The starting design is a 72-residue minibinder that lays its second and third helices across a largely helical surface of the toxic anion resistance protein from Rhizobium.

Target sequence: MALGTNHSCPTPNDSEEQPAPAAAIDDDAIAALDMAARAPRMDNNILSSAPARDIRSSANELIEMLEEIDLRKMLRKQGPIGRFTGAAVEARLEFELASHRVADLFRQLSRTAQAGGRLRGILDRTRLELIDEQARLARVISDAKLLVSQSSGSDLALVARFERRLSNIMAMEAANTLTIQQIELSGSVLASLLDRFTDIETLLLPLWQRNALAIIHGEAITPRSSVVTAFLDAHRNLIGFLKKVGQE

Starting design: MEEQIRSFIKFFKEQGNERYAELAEETLEFLESLKGNLSPEEEELIEQLIPVLSGLATRSYYASQFRKDDDD

Predicted starting complex, target first:
């Protein structure tokens, strides 16, 4: 870097571009490394206002509720004895109430997915910032290594200070590289989990609810009715999918 | 795991790094939203986020060393 500046009267022979003056490690070179290291102070006031979370969703609680729903038990109570004693009505009401509680518990699970979505957003922003910083640090490291290679005439104390700062910047760059890879791995797992919650919300739960309503409003339902088979299939699929999400 | 994440939150706040503190806080909130429901895959996710926070803390540590080296 030539400089000149200005002095308002530069030397008459130089136009400025001696392309590579003899490099010297000096206080300005050290200050440039210090500027490169300061990029991590991101005080930009993205204040995390932790949202008030009144309720915690639990897939295990949903699975337990689903496993307690027993359509065959309800159907057995629809026979003449159950109708005479009132057990038939009681069993249908129990099934209906359990179906409504499934919907309520699913809304609580959905709030967990919303928290995962916010986490994914922050991870992606952090990844992009680290990529930009890594590119800058790599360039600074390359320039600094060149200066060290050309430093045979420089003050030994300044060279030692410069080399310690270069070593620290190289450690920062290495940490950024590994951290970017870890964010990509964790982000992939998080995206897969969020896609599974989306499948439950848009397909599995609506199918389950539709079949449950058909049972609740049906008349003369027998264990061989197509409505019973459809509900049991939807019920098994929903439980199986939730267990995979919750246990893998 | 929660204790480890809380330690990262404290460290990042002491360093003045609000973005990384936010990431650690959201990680903790996600873990708490799963309380009583942590699948192996969800547990793996949180365990993969710990190295992220550790990498960010390592970077912040080396950045903080520049001022100490100027004592002499």
């Amino acid at each position: 870097m030539a400089l000149g500046t200005n002095h308002s009267c530069p030397t008459p022979n130089d136009s400025e571009e001696q392309p590579a003056p003899a490099a010297a490690i000096d206080d300005d070179a050290i200050a440039a490394l210090d500027m490169a290291a300061r990029a991590p102070r991101m005080d930009n006031n993205i204040l995390s206002s932790a949202p008030a979370r009144d309720i915690r969703s639990s897939a295990n609680e949903l699975i337990e509720m689903l496993e307690e729903i027993d359509l065959r038990k309800m159907l057995r109570k629809q026979g003449p004895i159950g109708r005479f004693t009132g057990a038939a009505v009681e069993a249908r009401l129990e099934f209906e109430l359990a179906s409504h509680r499934v919907a309520d518990l699913f809304r609580q699970l959905s709030r967990t997915a919303q928290a995962g979505g916010r986490l994914r957003g922050i991870l992606d922003r952090t990844r992009l910032e680290l990529i930009d910083e890594q590119a800058r640090l790599a360039r600074v490291i390359s320039d600094a290594k060149l200066l060290v290679s050309q430093s045979s005439g420089s003050d030994l104390a300044l060279v030692a200070r410069f080399e310690r700062r270069l070593s620290n910047i190289m450690a920062m760059e290495a940490a950024n590289t590994l951290t970017i890879q870890q964010i990509e791995l964790s982000g992939s797992v998080l995206a897969s989990l969020l896609d599974r919650f989306t499948d439950i919300e848009t397909l599995l739960l609506p199918l389950w609810q539709r079949n449950a309503l058909a049972i609740i409003h049906g008349e003369a339902i027998t264990p061989r009715s197509s409505v019973v088979t459809a509900f049991l299939d939807a019920h098994r699929n929903l439980i199986g999918f939730l267990k995979k999400v919750g246990q893998e | 795991m929660e204790e480890q994440i809380r330690s990262f939150i404290k460290f990042f706040k002491e360093q003045g790094n609000e973005r990384y503190a936010e990431l650690a806080e959201e990680t903790l909130e996600f873990l708490e939203s799963l309380k009583g429901n942590l699948s192996p895959e969800e547990e793996e996710l949180i365990e993969q986020l710990i190295p992220v926070l550790s990498g960010l803390a390592t970077r912040s540590y080396y950045a903080s060393q520049f001022r100490k080296d100027d004592d002499d």

On binder helix 2, L23 and F30 meet a nonpolar patch around target L119, I122 and L123. A short loop leads into helix 3, which runs from target L193 past T179 to R161 and R165. Every structure and outcome here is a computed estimate, presumably reasonable but never measured. Each step alters the best design so far, called the template.

How does a variant with R19D, D69E and D70A bind compared with the starting design? It is predicted to bind about as well. Binder position 19 gives up its salt bridge to target E129 and hydrogen-bonds to the backbone of target M42. A70 cannot pair with target R161 and R165, but the longer E69 reaches R165 as well as R164. Gains and losses may cancel, and the starting design remains the template.

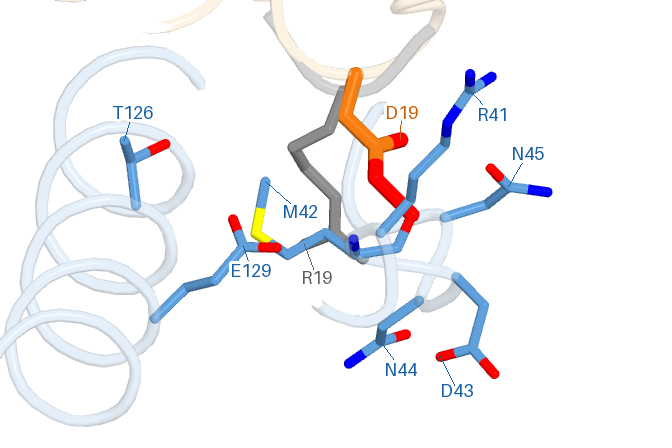
R19D is shown with the old side chain gray, the new one orange, and target residues including M42 and E129 blue. Here and below, any dashes link polar atoms that lie close in one sampled model; the text counts only contacts that most of the models share.

Would Y20F be a gain or a loss for binding? A predicted gain. On helix 2, tyrosine only grazes target T126 and L130, whereas phenylalanine settles against T126. The pose shifts, and binder Y62 meets target M172. Shedding the hydroxyl probably lets the ring sit more comfortably on this partly nonpolar surface. Y20F joins the template.

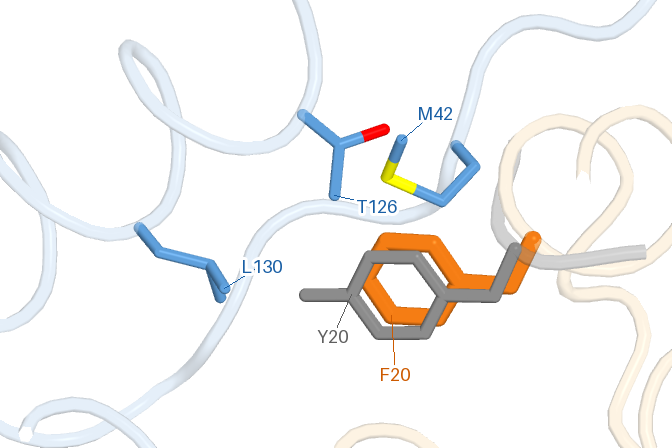
Y20F is shown beside target M42, T126 and L130.

Is the D72N variant a poorer binder than the template? No, it is modelled as roughly equivalent. Neither aspartate nor asparagine holds a lasting contact from the binder's C-terminus, which may be why removing the charge matters little. The template stays as it is.

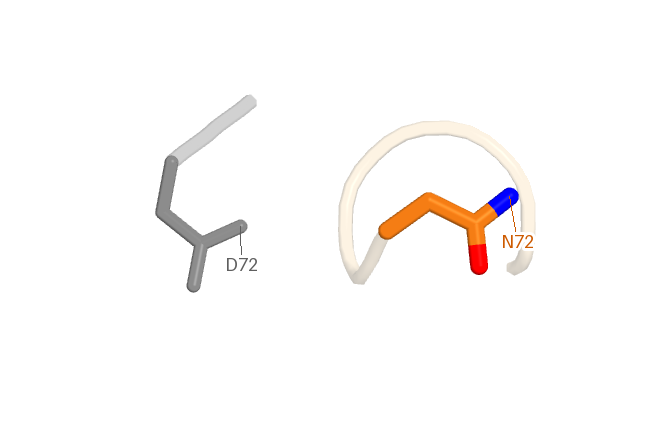
D72N is shown with the old binder laid onto the new pose and no target residue near enough to draw.

Is the variant with E29Y, L45V and R59K an upgrade or a downgrade? A predicted downgrade, so it is set aside. Y29 rests against target R118 but loses glutamate's salt bridge to it. The shorter V45 keeps target V189 and L190 while letting go of S186. K59 preserves the salt bridge to target E133 and adds a hydrogen bond to N176. The losses at 29 and 45 are plausible causes, though neither is isolated.

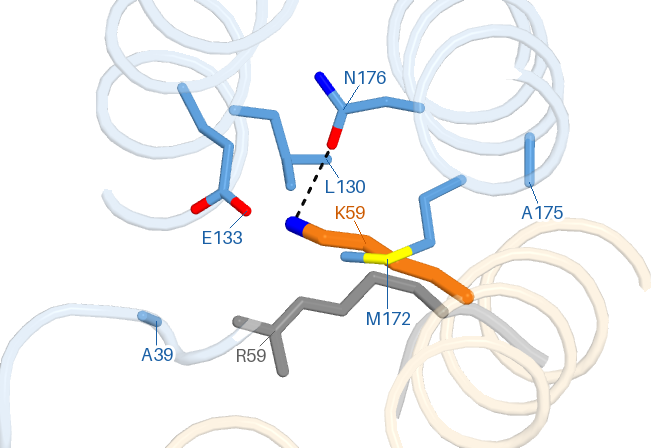
R59K is shown with target E133, M172 and N176.

What is the net effect of E26A on binding? Essentially none is predicted. On helix 2, glutamate pairs with target R118 and leans on I122, while alanine touches target L119 instead. Binder L23 and E29 also pick up contacts, perhaps offsetting the missing salt bridge. The template keeps E26.

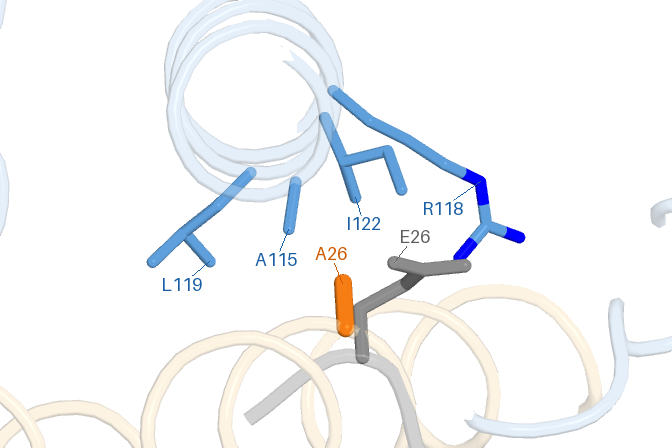
E26A is shown near target R118, L119 and I122.

Does L45W make the binder hold the target better? No, predicted binding weakens. Early in helix 3, tryptophan keeps leucine's contacts with target S186, V189 and L190, reaches L119, and hydrogen-bonds to the S186 backbone. However, binder E26 and E29 both lose their salt bridges to target R118. The bulky ring may gain its contacts at the expense of helix 2, and L45 stays.

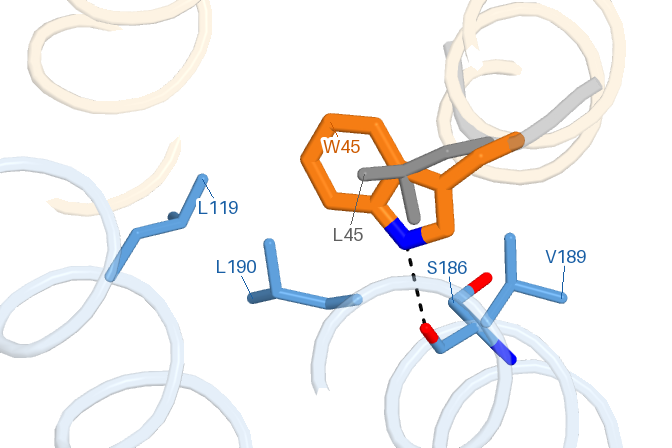
L45W is shown among target L119, S186, V189 and L190, with the old binder laid onto the new pose.

How does a variant with L34F, F66N and D72N compare with the template? It is expected to bind more tightly. F34 lies against target T112, which leucine hardly reached. N66 gives up some of phenylalanine's packing but hydrogen-bonds to target N168, and N72 now hydrogen-bonds to target R161. Binder D69 also pairs with target R164. D72N did little alone, so the benefit probably needs at least one of the other changes. All three are carried forward.

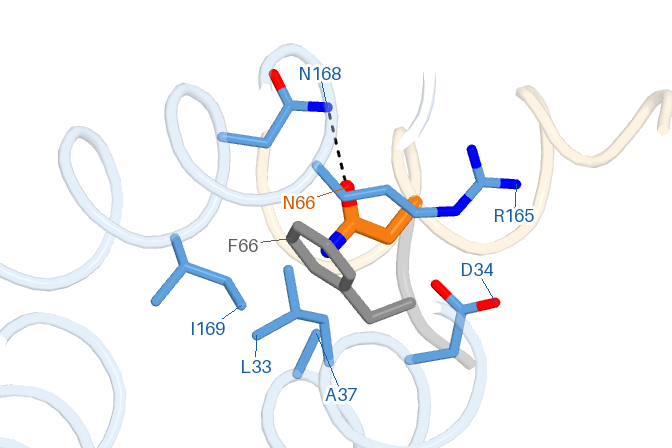
F66N is shown by target A37, R165 and N168, with the old binder laid onto the new pose.

Would P40L bring a gain or a loss? A loss in computed binding. Proline at the start of helix 3 nestles against Q247 and E248 at the target's tail, while leucine finds no stable partner. Neighbouring binder E41 also loses target L193. Proline's rigid ring may position this end of the helix, and it is retained.

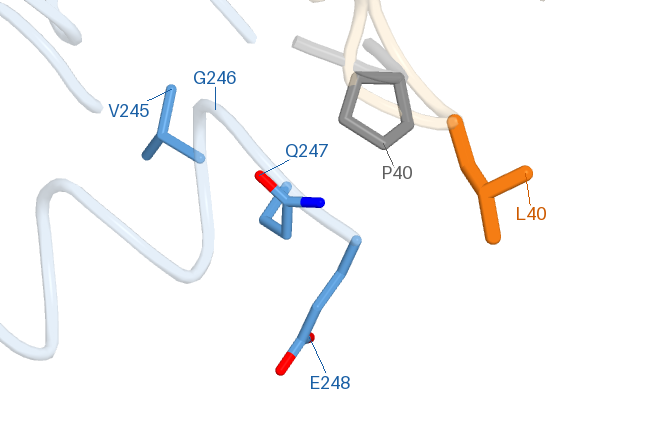
P40L is shown beside target V245, G246, Q247 and E248.

Do K35G, S39T and T58V together make a poorer binder? No, predicted binding is about the same. In the loop, G35 loses lysine's packing against target R56, and T39, like serine, only skims the target. On helix 3, V58 touches target A175 just as the similarly shaped threonine does. None of these changes is kept.

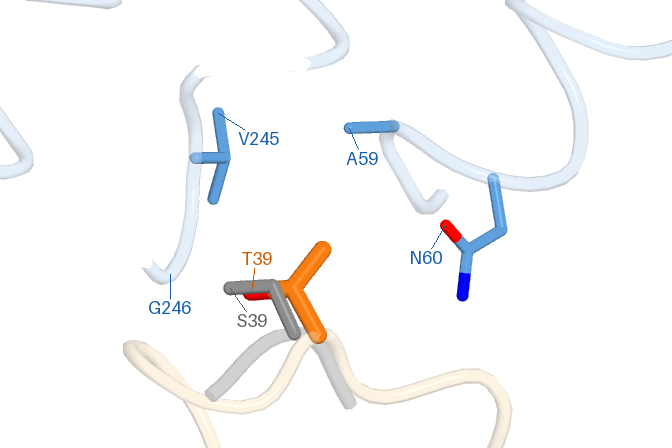
S39T is shown with target A59, N60, V245 and G246.

Is S33Q an upgrade or a downgrade for binding? A modelled downgrade. Near the end of helix 2, serine fits against target R56 and T112 and hydrogen-bonds to T112. Glutamine merely brushes target R111, T112 and A115. It is probably too long to make the same close bond, and S33 remains.

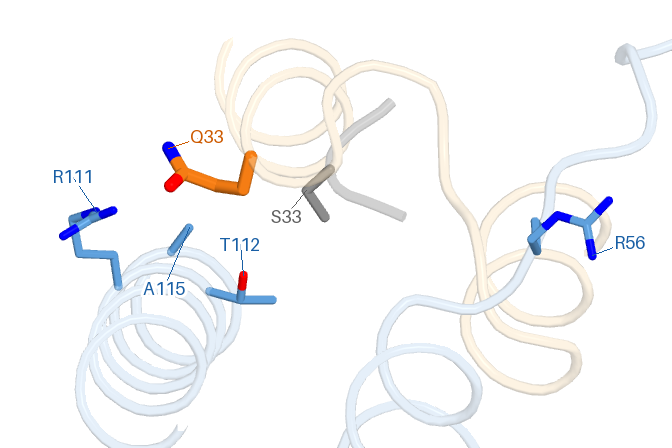
S33Q is shown near target R56, R111, T112 and A115.

What net effect does S39F have? A net loss in predicted binding. The loop serine scarcely meets the target, whereas phenylalanine lodges against target L193, R196, F197, I200 and V245. Binder L45 loses target V189, but the contacts do not clearly explain the result. The template keeps S39.

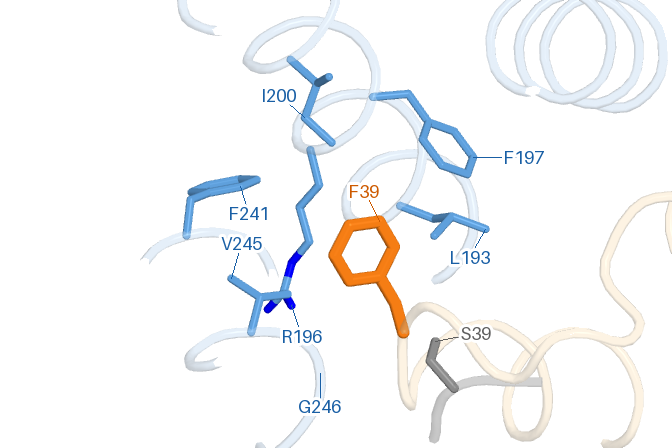
S39F is shown among target L193, R196, F197, I200 and V245.

Do E22F, L56A and R67K improve binding? No, the variant is predicted to bind worse and is dropped. F22 touches target I122 as glutamate did, and position 67 goes from faint contact to no steady contact. In mid-helix 3, leucine covered target T126, L130 and T179, while A56 hardly reaches T179. That lost nonpolar packing is a likely cause, although L56A is not tested alone.

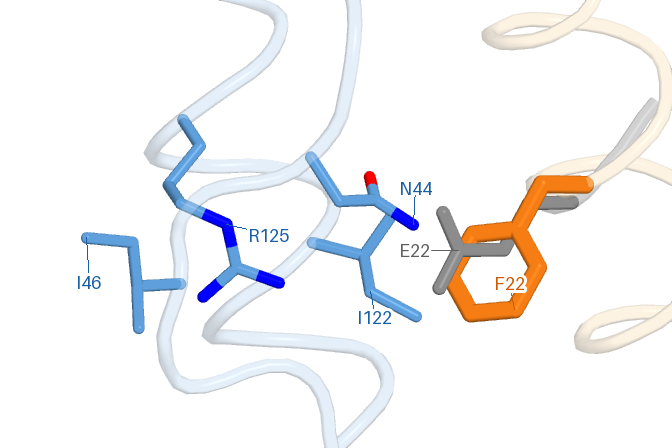
E22F is shown beside target I46, I122 and R125.

How does the Y62V variant bind relative to the template? More weakly, according to the prediction. Tyrosine spans target N168 and A171, while valine meets N168 and M172. The pose shifts, and binder E41, T58 and N66 lose contacts. The broad ring may help seat the whole of helix 3, and Y62 stays.

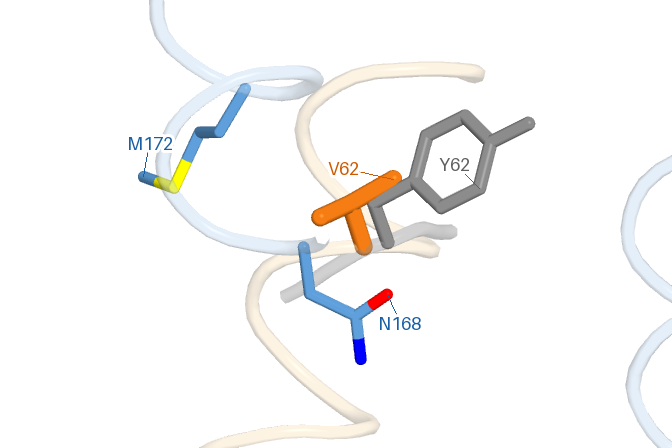
Y62V is shown with target N168 and M172, with the old binder laid onto the new pose.

Would L23M, V52W and N72Q together be a gain or a loss? A large predicted loss. M23 keeps target I122 but trades L123 for T126. W52 reaches target L123 in addition to valine's partners, Q182 and I183, and Q72 loses the hydrogen bond to target R161. Binder E22, E41 and Q48 also lose packing. Tryptophan may crowd the centre of the interface, but the effects cannot be separated. The template is unchanged.

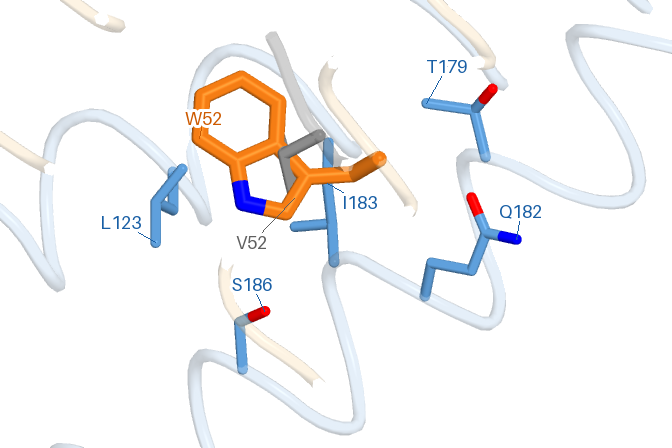
V52W is shown among target L123, Q182, I183 and S186.

Is the L38P variant a poorer binder than the template? No, it is predicted to be a better one. The loop leucine has no lasting partner, whereas proline's backbone accepts a hydrogen bond from target N60. The backbone of binder N37 also bonds to N60, and binder K35 forms a salt bridge with target E61. Proline probably holds the loop in a shape that suits this polar patch, and it joins the template.

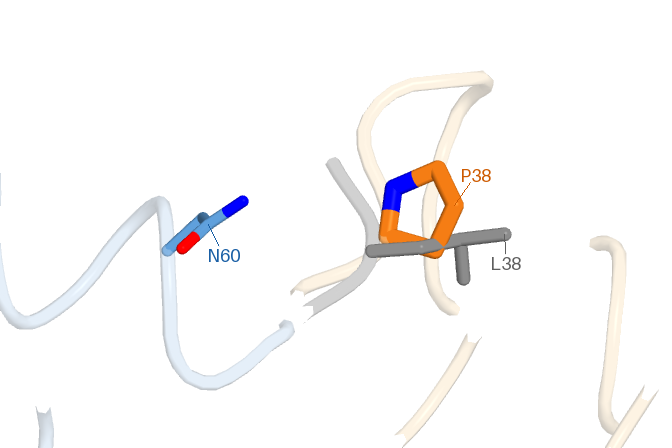
L38P is shown next to target N60.

The best design overall carries Y20F, L34F, L38P, F66N and D72N. It is predicted to bind far better than the starting design, with a confidently modelled interface.

Final design: MEEQIRSFIKFFKEQGNERFAELAEETLEFLESFKGNPSPEEEELIEQLIPVLSGLATRSYYASQNRKDDDN

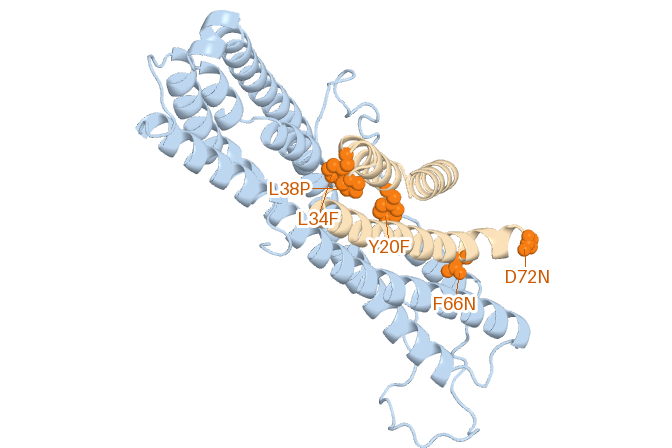
The final complex is shown with the target pale blue, the binder pale orange, and side chains that differ from the start as orange spheres.

Against this target, the predictions favor a closely fitted nonpolar core. Binder L23, F30, L45, L49, V52 and L56 cover the target surfaces from T112 to L130 and from T179 to L193. Phenylalanine is preferred to tyrosine at binder position 20, and tyrosine to valine at 62. Around the core, binder R19 and R59 pair with target E129 and E133, while binder E29, E41 and D70 face target arginines. The salt bridge from binder E26 appears dispensable.

In and around the binder's loop, the predictions favor a small hydrogen-bonding serine at 33 and prolines at 38 and 40. F34, N66 and N72 are supported only as a set. The predictions argue against large aromatics at 39 and 45, even when these add contacts, and, less certainly, against enlarging V52 or trimming L56.